Our target is an antibiotic biosynthesis monooxygenase from Gammaproteobacteria.

Here is its sequence: MLGIVAVLQAQAGKGDALAAEMNKIAAEVRKEEGNHAYNVHQSLDDKDVVMIYEQYTDQAALEAHRENMKGLGGGLKDLLAGRPDVKLFQLAQ

And here is the starting nanobody, numbered straight along the chain: EVQLVESGGGLVQAGESLRLSCAASGSISGALQIGWYRQPPGKQREGVAAIKLNGGTKYAESVKGRFAISKANAKNTVYLQMNSLRPEDTAVYYCKVLGYLEDYWGQGTQVTVSS

Co-folded model of the target and the binder:
């Protein structure tokens, strides 16, 4: 089980729009067989900072997610200030 | 932003070895896959070797047993050791990082193998 923390910086004043767009994307991502979580969060200190917590079965599930995102991510270019900061984790048990 | 810079290409004789390096300007720890592609003269770009998240490697059939991919996480660098080179290995070699949502490509390094 792989975990992901993705931190997205919105363009100034676009945090609410980014969170809304990410929630639309989340609904489609949750349909993926290998997705187990896709939760959109907004920073309490800066509404233009959005964090996504994600879980996937394995690397193959992540690759499938990446293919699905090619059809979903088209609206993000005008909302993001830069590349997401992404960290990958293995479920510790 | 991640920038990738390849080095170590050049002109060599068949049977010789080269080691390619790909230095990344940013962290590659979030990459789903890191690897090498090549574009032979007049042909489409093709996959050569890759390292997956679990550390497993994969190779094109034409290079198995001759090429070895490795990485040095502390240096943000990926290597391709190319042994027993053949004229058909002549190509521009590209480093590729398969990111979370985007791919990153280097500018390429020329490898020419003369008979």
């Amino acid at each position: 089980m792989l975990g992901i923390v993705a931190v997205l910086q919105a363009q100034a004043g676009k945090g609410d729009a980014l969170a809304a767009e990410m929630n639309k994307i989340a609904a489609e991502v949750r349909k993926e067989e290998g997705n187990h979580a896709y939760n959109v969060h907004q920073s309490l200190d800066d509404k233009d900072v959005v964090m996504i917590y994600e879980q996937y079965t394995d690397q193959a599930a992540l690759e499938a997610h990446r293919e699905n995102m090619k059809g979903l991510g088209g609206g993000l270019k005008d909302l993001l200030a830069g590349r997401p900061d992404v960290k990958l984790f293995q479920l510790a048990q | 932003e991640v920038q990738l810079v390849e080095s170590g290409g050049g002109l060599v004789q068949a049977g010789e070895s080269l080691r390619l390096s790909c230095a990344a300007s940013g962290s590659i720890s979030g990459a789903l896959q890191i690897g090498w592609y090549r574009q032979p003269p007049g042909k489409q770009r093709e996959g050569v070797a890759a390292i997956k998240l679990n550390g497993g490697t994969k190779y094109a059939e034409s290079v198995k047993g001759r090429f070895a991919i490795s990485k040095a996480n502390a240096k943000n660098t990926v290597y391709l050791q190319m042994n027993s080179l053949r004229p058909e290995d002549t190509a521009v070699y590209y480093c590729k990082v398969l990111g979370y949502l985007e791919d990153y490509w280097g500018q390429g390094t020329q490898v020419t193998v003369s008979s």

Everything we say about structure and binding comes from computed predictions rather than measurements.

Our first mutant takes the binder's leucine 53 to valine in CDR2 and tyrosine 100 to asparagine in CDR3. The starting design has no reliable pose, so neither old residue has contacts we can name. The mutant's affinity is estimated to be lower than that of the start. It fails to settle on the target too, leaving us no structural explanation, and the start remains the current lead.

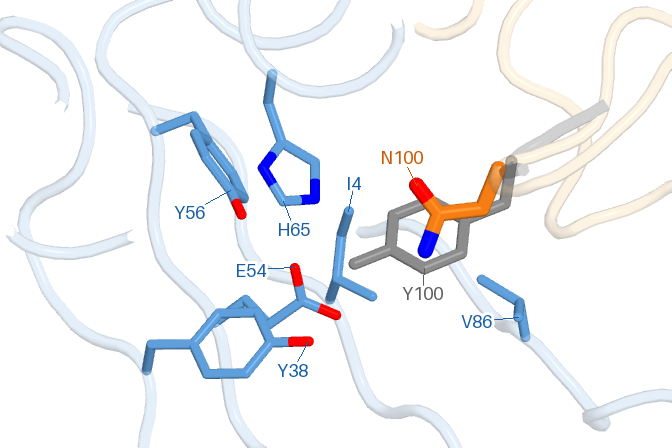
The binder's tyrosine 100 to asparagine, with the old side chain gray, the new one orange, and target residues including Ile4, Glu54 and His65 blue. The close-ups each come from a single predicted structure, whose polar contacts are dashed; the text goes by what most predictions agree on, which may be fewer bonds.

Again from the start, we take leucine 53 to isoleucine. With this swap, the binder is predicted to bind better, and it becomes the current lead. A definite pose appears: Ile53 rests against the target's Gln59 and Leu88, and its backbone hydrogen-bonds to Gln59. The two side chains are the same size, so branching nearer the backbone probably gives a better fit.

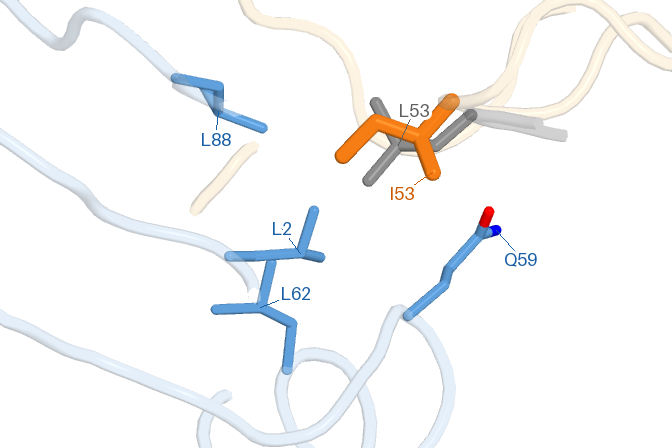
Leucine 53 to isoleucine, with the target's Leu2, Gln59, Leu62 and Leu88.

Now tyrosine 100 to phenylalanine. The tyrosine lies against the target's Ile4, His65 and Val86 and hydrogen-bonds to Glu54. For predicted binding, the swap is harmful, and we drop it. The pose becomes uncertain, suggesting that this version of the binder relies on the hydroxyl's bond to Glu54.

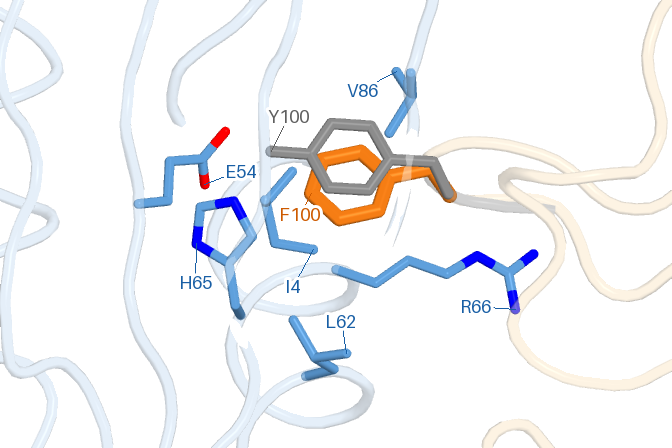
Tyrosine 100 to phenylalanine, with the target's Ile4, Glu54, His65 and Val86.

Over in CDR1, we take leucine 32 to isoleucine. The leucine touches Leu62 and Arg66 on the target's helix, and its backbone bonds to Gln59. Compared with the current lead, this mutant shows a gain in predicted affinity, so we keep it. Ile32 packs against all three residues, although the backbone bond goes, as does packing between the binder's Tyr104 and the target's Arg83. A snugger fit along the helix may outweigh those losses.

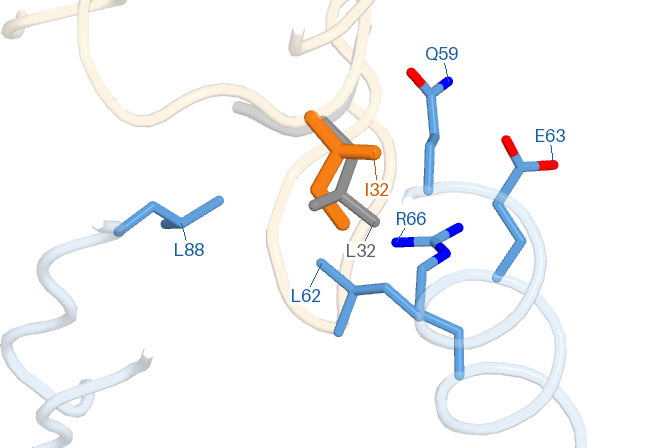
Leucine 32 to isoleucine, with the target's Gln59, Leu62 and Arg66.

At the same spot, we try isoleucine 32 to tryptophan, replacing the side chain that meets the target's Gln59, Leu62 and Arg66. Predicted binding drops, and the isoleucine stays. Tryptophan reaches the target's Ile4 and His65, and the binder's Val2 and Tyr100 pick up contacts. But the binder's Gln33 and Ile53 both lose their bonds to Gln59, and Ile53 leaves the target's Leu2. The big ring seems to shift the binder off its hold on Gln59.

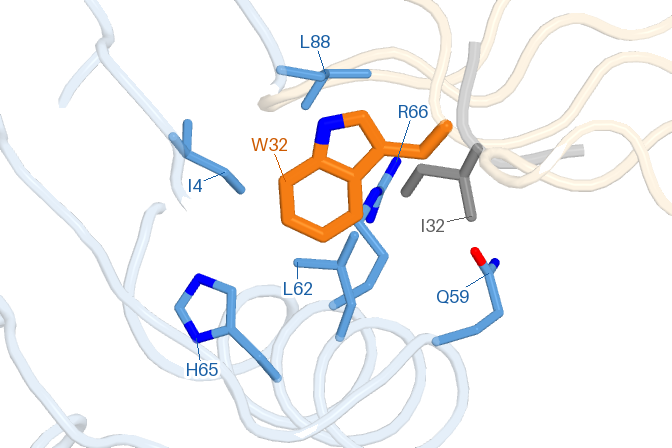
Isoleucine 32 to tryptophan, with the target's Ile4, Gln59, Leu62 and His65.

The next mutant combines isoleucine 32 to phenylalanine, glutamate 102 to serine and aspartate 103 to alanine. Ile32 sits on the target's helix, while the two CDR3 acids form salt bridges with its Arg83 and Arg66, respectively. Affinity is estimated to be far below the current lead's, and no dependable pose remains. Lost charge pairing and a bulky ring could both contribute.

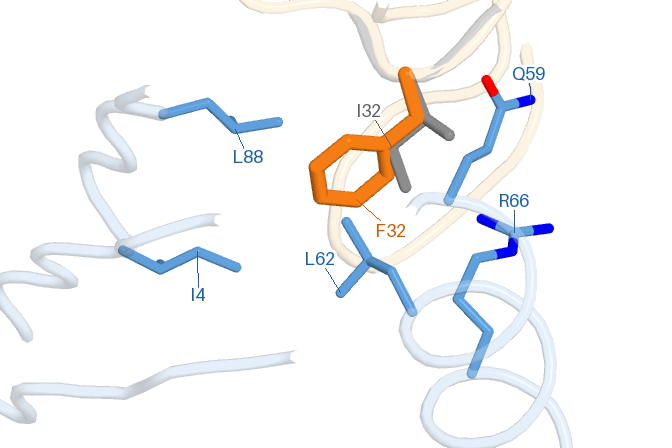
Isoleucine 32 to phenylalanine, laid onto the current lead's pose, with the target's Gln59, Leu62 and Arg66.

Now we pair glycine 30 to aspartate with tyrosine 100 to phenylalanine. The glycine only grazes the target's Leu88; the tyrosine packs against Ile4, Leu62, His65 and Val86 and hydrogen-bonds to Glu54 and His65. With both swaps, the binder is expected to bind better, and we carry both forward. Phe100 keeps the packing without the hydrogen bonds, and Asp30 meets Val86. The binder's Leu101 trades the target's Met69 for Pro84 and Val86, while Ile53 leaves Leu88. Remember that phenylalanine alone lowered predicted binding earlier. Asp30, or the Ile32 added since, may make the hydroxyl dispensable.

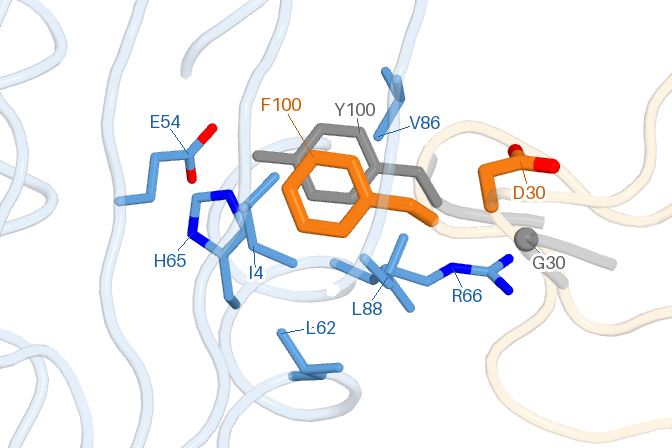
Glycine 30 to aspartate and tyrosine 100 to phenylalanine, with the target's Ile4, Glu54, His65 and Val86.

Within CDR3, we take phenylalanine 100 to valine, glutamate 102 to arginine and tyrosine 104 to tryptophan. Phe100 occupies the target's Ile4, Leu62, His65 and Val86 pocket, while Glu102 salt-bridges to Arg83 and Tyr104 hydrogen-bonds to it. The combination is very harmful to predicted binding. Valine reaches only Ile4 and Val86, Arg102 puts a positive charge beside Arg83, and tryptophan hardly meets that arginine. Ile53 regains the target's Leu88, but the thinner packing and repulsion likely matter more.

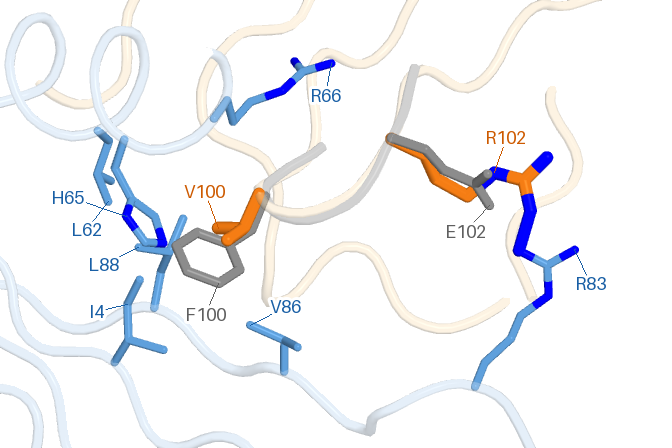
Phenylalanine 100 to valine and glutamate 102 to arginine, with the target's Ile4, Leu62, Arg83 and Val86.

Then come glycine 99 to isoleucine and leucine 101 to tyrosine. The glycine's backbone bonds to the target's Arg66, and the leucine lies on Pro84 and Val86. Against the current lead, this mutant shows a large loss of predicted affinity. It has no trustworthy pose. Both swaps add bulk, and the loop may need glycine's flexibility, but we cannot separate the effects.

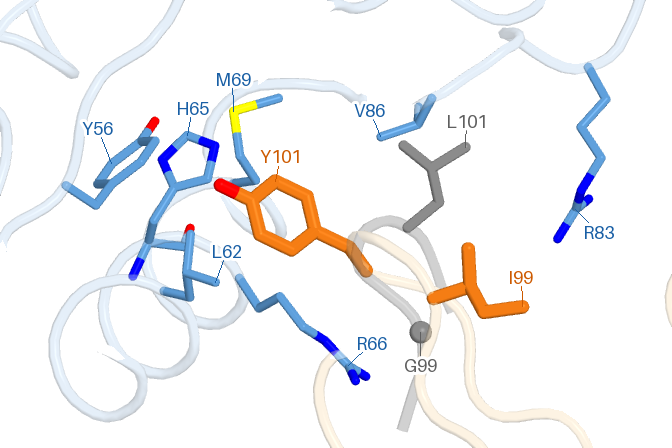
Glycine 99 to isoleucine and leucine 101 to tyrosine, laid onto the current lead's pose, with the target's Arg66, Arg83 and Val86.

Next are serine 29 to threonine, glutamine 33 to glutamate and leucine 98 to tyrosine. Ser29 hydrogen-bonds to the backbone of the target's Val86, Gln33 bonds to Gln59, and Leu98 packs against Glu63 and Arg66. Predicted binding rises, and all three swaps enter the current lead. Those contacts persist, and Glu33 now sits near the like-charged Glu63. The contacts alone don't explain the gain, though threonine may steady CDR1 and tyrosine may cover the helix more fully.

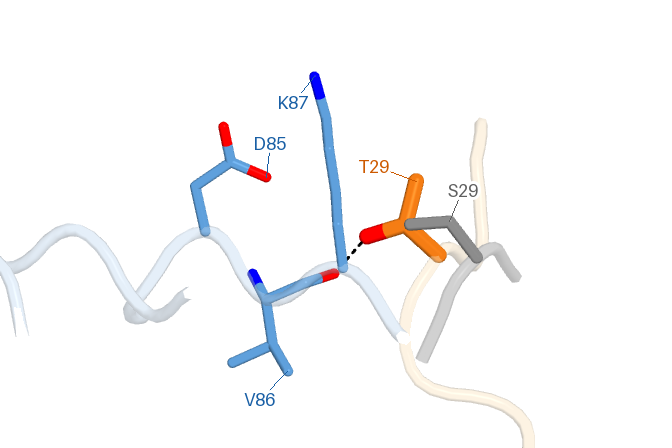
Serine 29 to threonine, with the target's Asp85, Val86 and Lys87.

Here is a single swap, phenylalanine 100 to asparagine, replacing the ring that lies among the target's Ile4, Leu62, His65 and Val86. Estimated affinity is far lower than the current lead's. The model can no longer place the binder with confidence, probably because a small polar amide is a poor filling for this largely hydrophobic pocket.

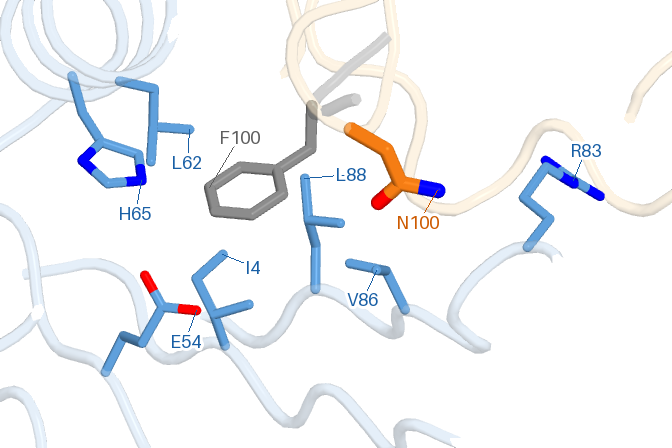
Phenylalanine 100 to asparagine, laid onto the current lead's pose, with the target's Ile4, Leu62, His65 and Val86.

Now we take glutamate 33 back to glutamine. The glutamate bonds to the target's Gln59 and lies close to Glu63. With this swap, the binder is predicted to bind about equally well, so Glu33 stays. Glutamine keeps the bond and removes the like-charge pairing. Charge seems to matter little here, which points to Thr29, Tyr98 or both as the source of the earlier gain.

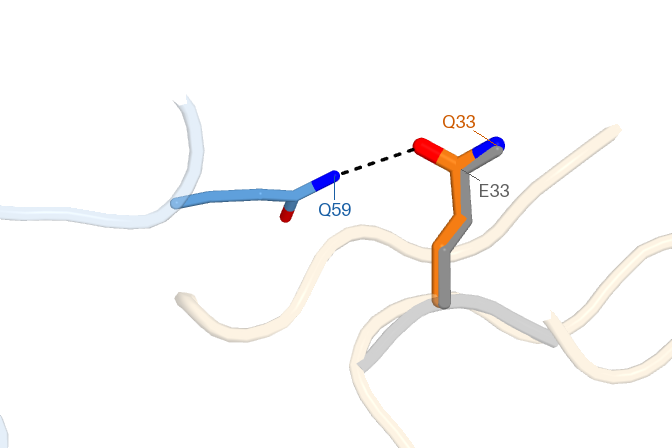
Glutamate 33 to glutamine, with the target's Gln59.

We move to threonine 29 to valine, alanine 31 to valine and aspartate 103 to alanine. Thr29 bonds to the target's Val86 backbone, Ala31 just brushes Leu88, and Asp103 pairs with Arg66. Together the swaps do great harm to predicted binding, and no clear pose survives. Removing both a hydroxyl and a salt bridge is a plausible cause, though crowding at position 31 could contribute.

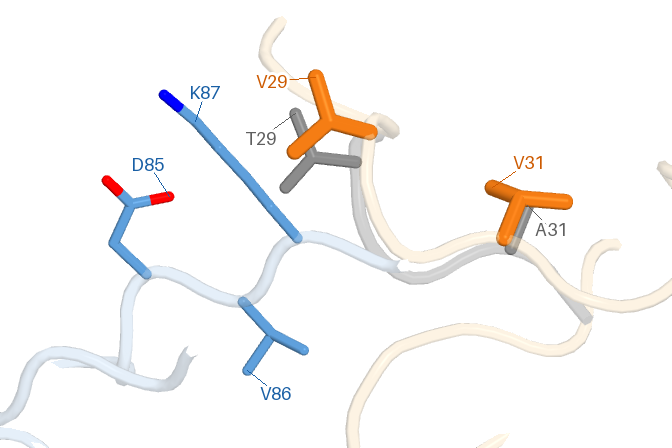
Threonine 29 to valine and alanine 31 to valine, laid onto the current lead's pose, with the target's Asp85, Val86 and Lys87.

Another mutant has aspartate 30 to valine, phenylalanine 100 to methionine and tyrosine 104 to glutamine. Asp30 rests on the target's Val86, Phe100 fills the pocket, and Tyr104 bonds to Arg83. Relative to the current lead, we see a large loss of computed affinity. Val30 makes only glancing contact, methionine trades His65 for Leu88, and Gln104 finds no lasting partner. The binder's Thr29 also loses its bond to Val86, so the interface appears to loosen in several places.

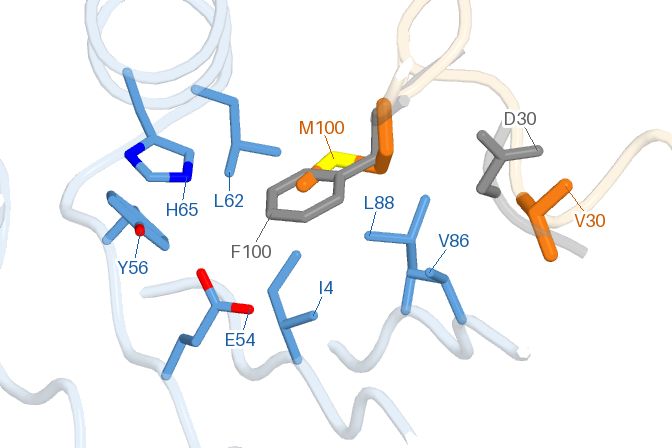
Aspartate 30 to valine and phenylalanine 100 to methionine, with the target's Ile4, His65, Val86 and Leu88.

Consider isoleucine 32 to lysine with phenylalanine 100 to aspartate. Ile32 now touches the target's Gln59 and Leu62, and Phe100 meets Leu62 along with Ile4, His65 and Val86. Predicted binding drops sharply, and the pose is unresolved. Either swap would put a charge against hydrophobic surface, which probably costs too much in lost contact with water.

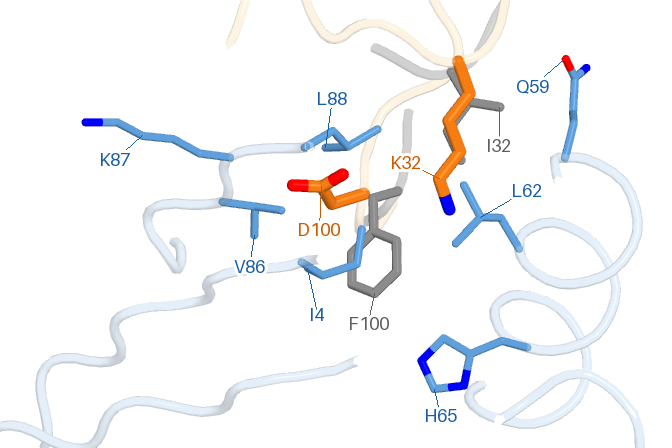
Isoleucine 32 to lysine and phenylalanine 100 to aspartate, laid onto the current lead's pose, with the target's Ile4, Gln59, Leu62 and Val86.

We also try threonine 29 to aspartate with aspartate 103 to glutamine. The old residues hold the target's Val86 backbone and Arg66, respectively. This mutant's affinity is estimated to be far below the current lead's, again without a reliable pose. Aspartate lacks threonine's hydrogen-bond donor and glutamine cannot form a salt bridge, so either loss might be responsible.

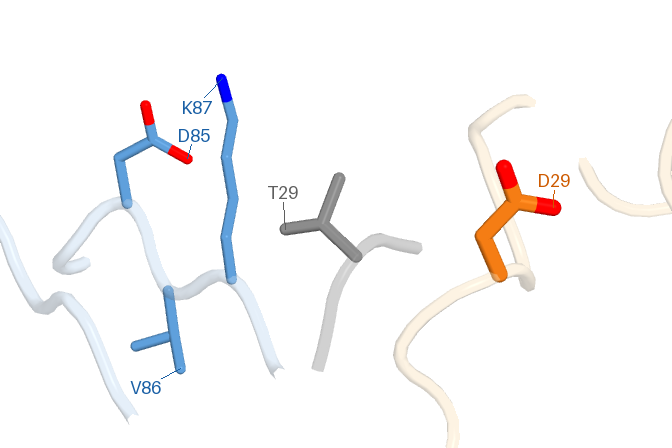
Threonine 29 to aspartate, laid onto the current lead's pose, with the target's Asp85, Val86 and Lys87.

Now threonine 29 to isoleucine and leucine 101 to isoleucine. Thr29 makes its bond to Val86, and Leu101 lies across the target's Arg83, Pro84 and Val86. With these swaps, the binder is expected to bind worse. Ile29 cannot make the bond and only skims Lys87 and Leu88, while Ile101 no longer reaches Arg83. Both losses may count.

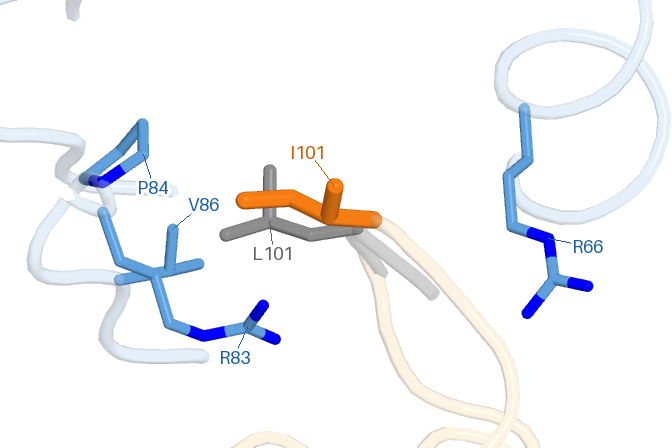
Leucine 101 to isoleucine, with the target's Arg83, Pro84 and Val86.

Back in the pocket, we take phenylalanine 100 to threonine, replacing the ring against the target's Ile4, Leu62, His65 and Val86. For predicted binding, this is harmful. Threonine touches only Val86 and Leu88, and seems too short to span from the target's strands to its helix.

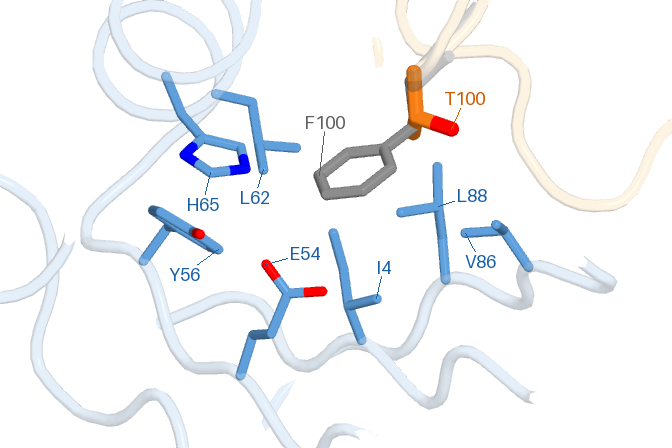
Phenylalanine 100 to threonine, with the target's Ile4, Leu62, Val86 and Leu88.

And we take isoleucine 32 back to leucine, where the isoleucine meets the target's Gln59 and Leu62. Compared with the current lead, the mutant shows a large loss of predicted affinity and has no convincing pose. This isolated swap agrees with our earlier result at this position: side-chain shape seems to matter even when size is unchanged.

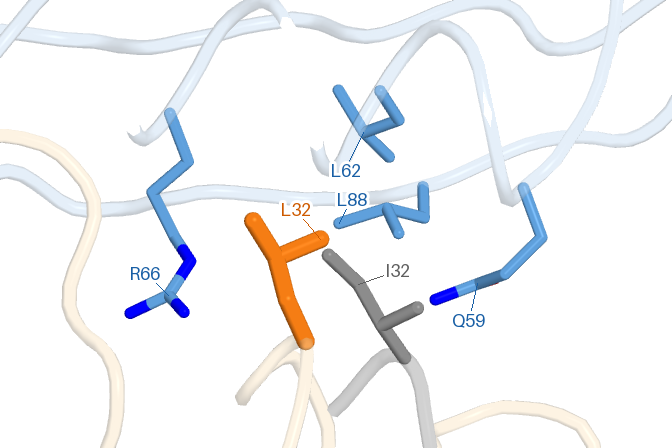
Isoleucine 32 to leucine, with the target's Gln59, Leu62 and Arg66.

So our best design is the current lead, carrying Thr29, Asp30, Ile32, Glu33, Ile53, Tyr98 and Phe100. It has a confidently modelled interface and is predicted to bind far better than the start.

Here is its sequence: EVQLVESGGGLVQAGESLRLSCAASGSITDAIEIGWYRQPPGKQREGVAAIKINGGTKYAESVKGRFAISKANAKNTVYLQMNSLRPEDTAVYYCKVYGFLEDYWGQGTQVTVSS

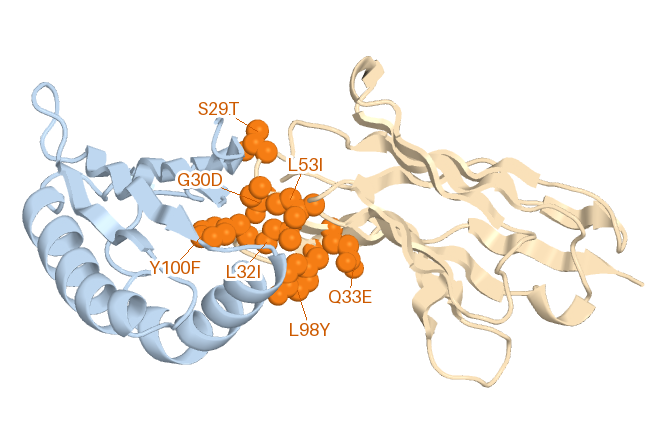
The whole final complex, with the target pale blue, the binder pale orange, and side chains that differ from the start as orange spheres.

What does this target want? The predictions favor an aromatic ring at binder position 100, filling the pocket of Ile4, Leu62, His65 and Val86, with Leu101 covering the target's neighboring loop. They favor isoleucine over leucine at both 32 and 53, beside the target's Gln59, and either glutamate or glutamine at 33 to hydrogen-bond to it.

The evidence around that core comes from combined swaps and is less certain. It favors a small hydroxyl side chain at 29 for the target's Val86 backbone, with Asp30 alongside. It supports Tyr98, Gly99 and an acidic residue at 103 facing the target's Arg66, and Tyr104 facing Arg83. Glu102 also pairs with Arg83 in earlier leads, though that contact is not established in the final design.

The predictions argue against small or polar replacements for the ring at 100, bulky rings or charge at 32, a positive charge beside the target's Arg83, and giving up the salt bridge to its Arg66.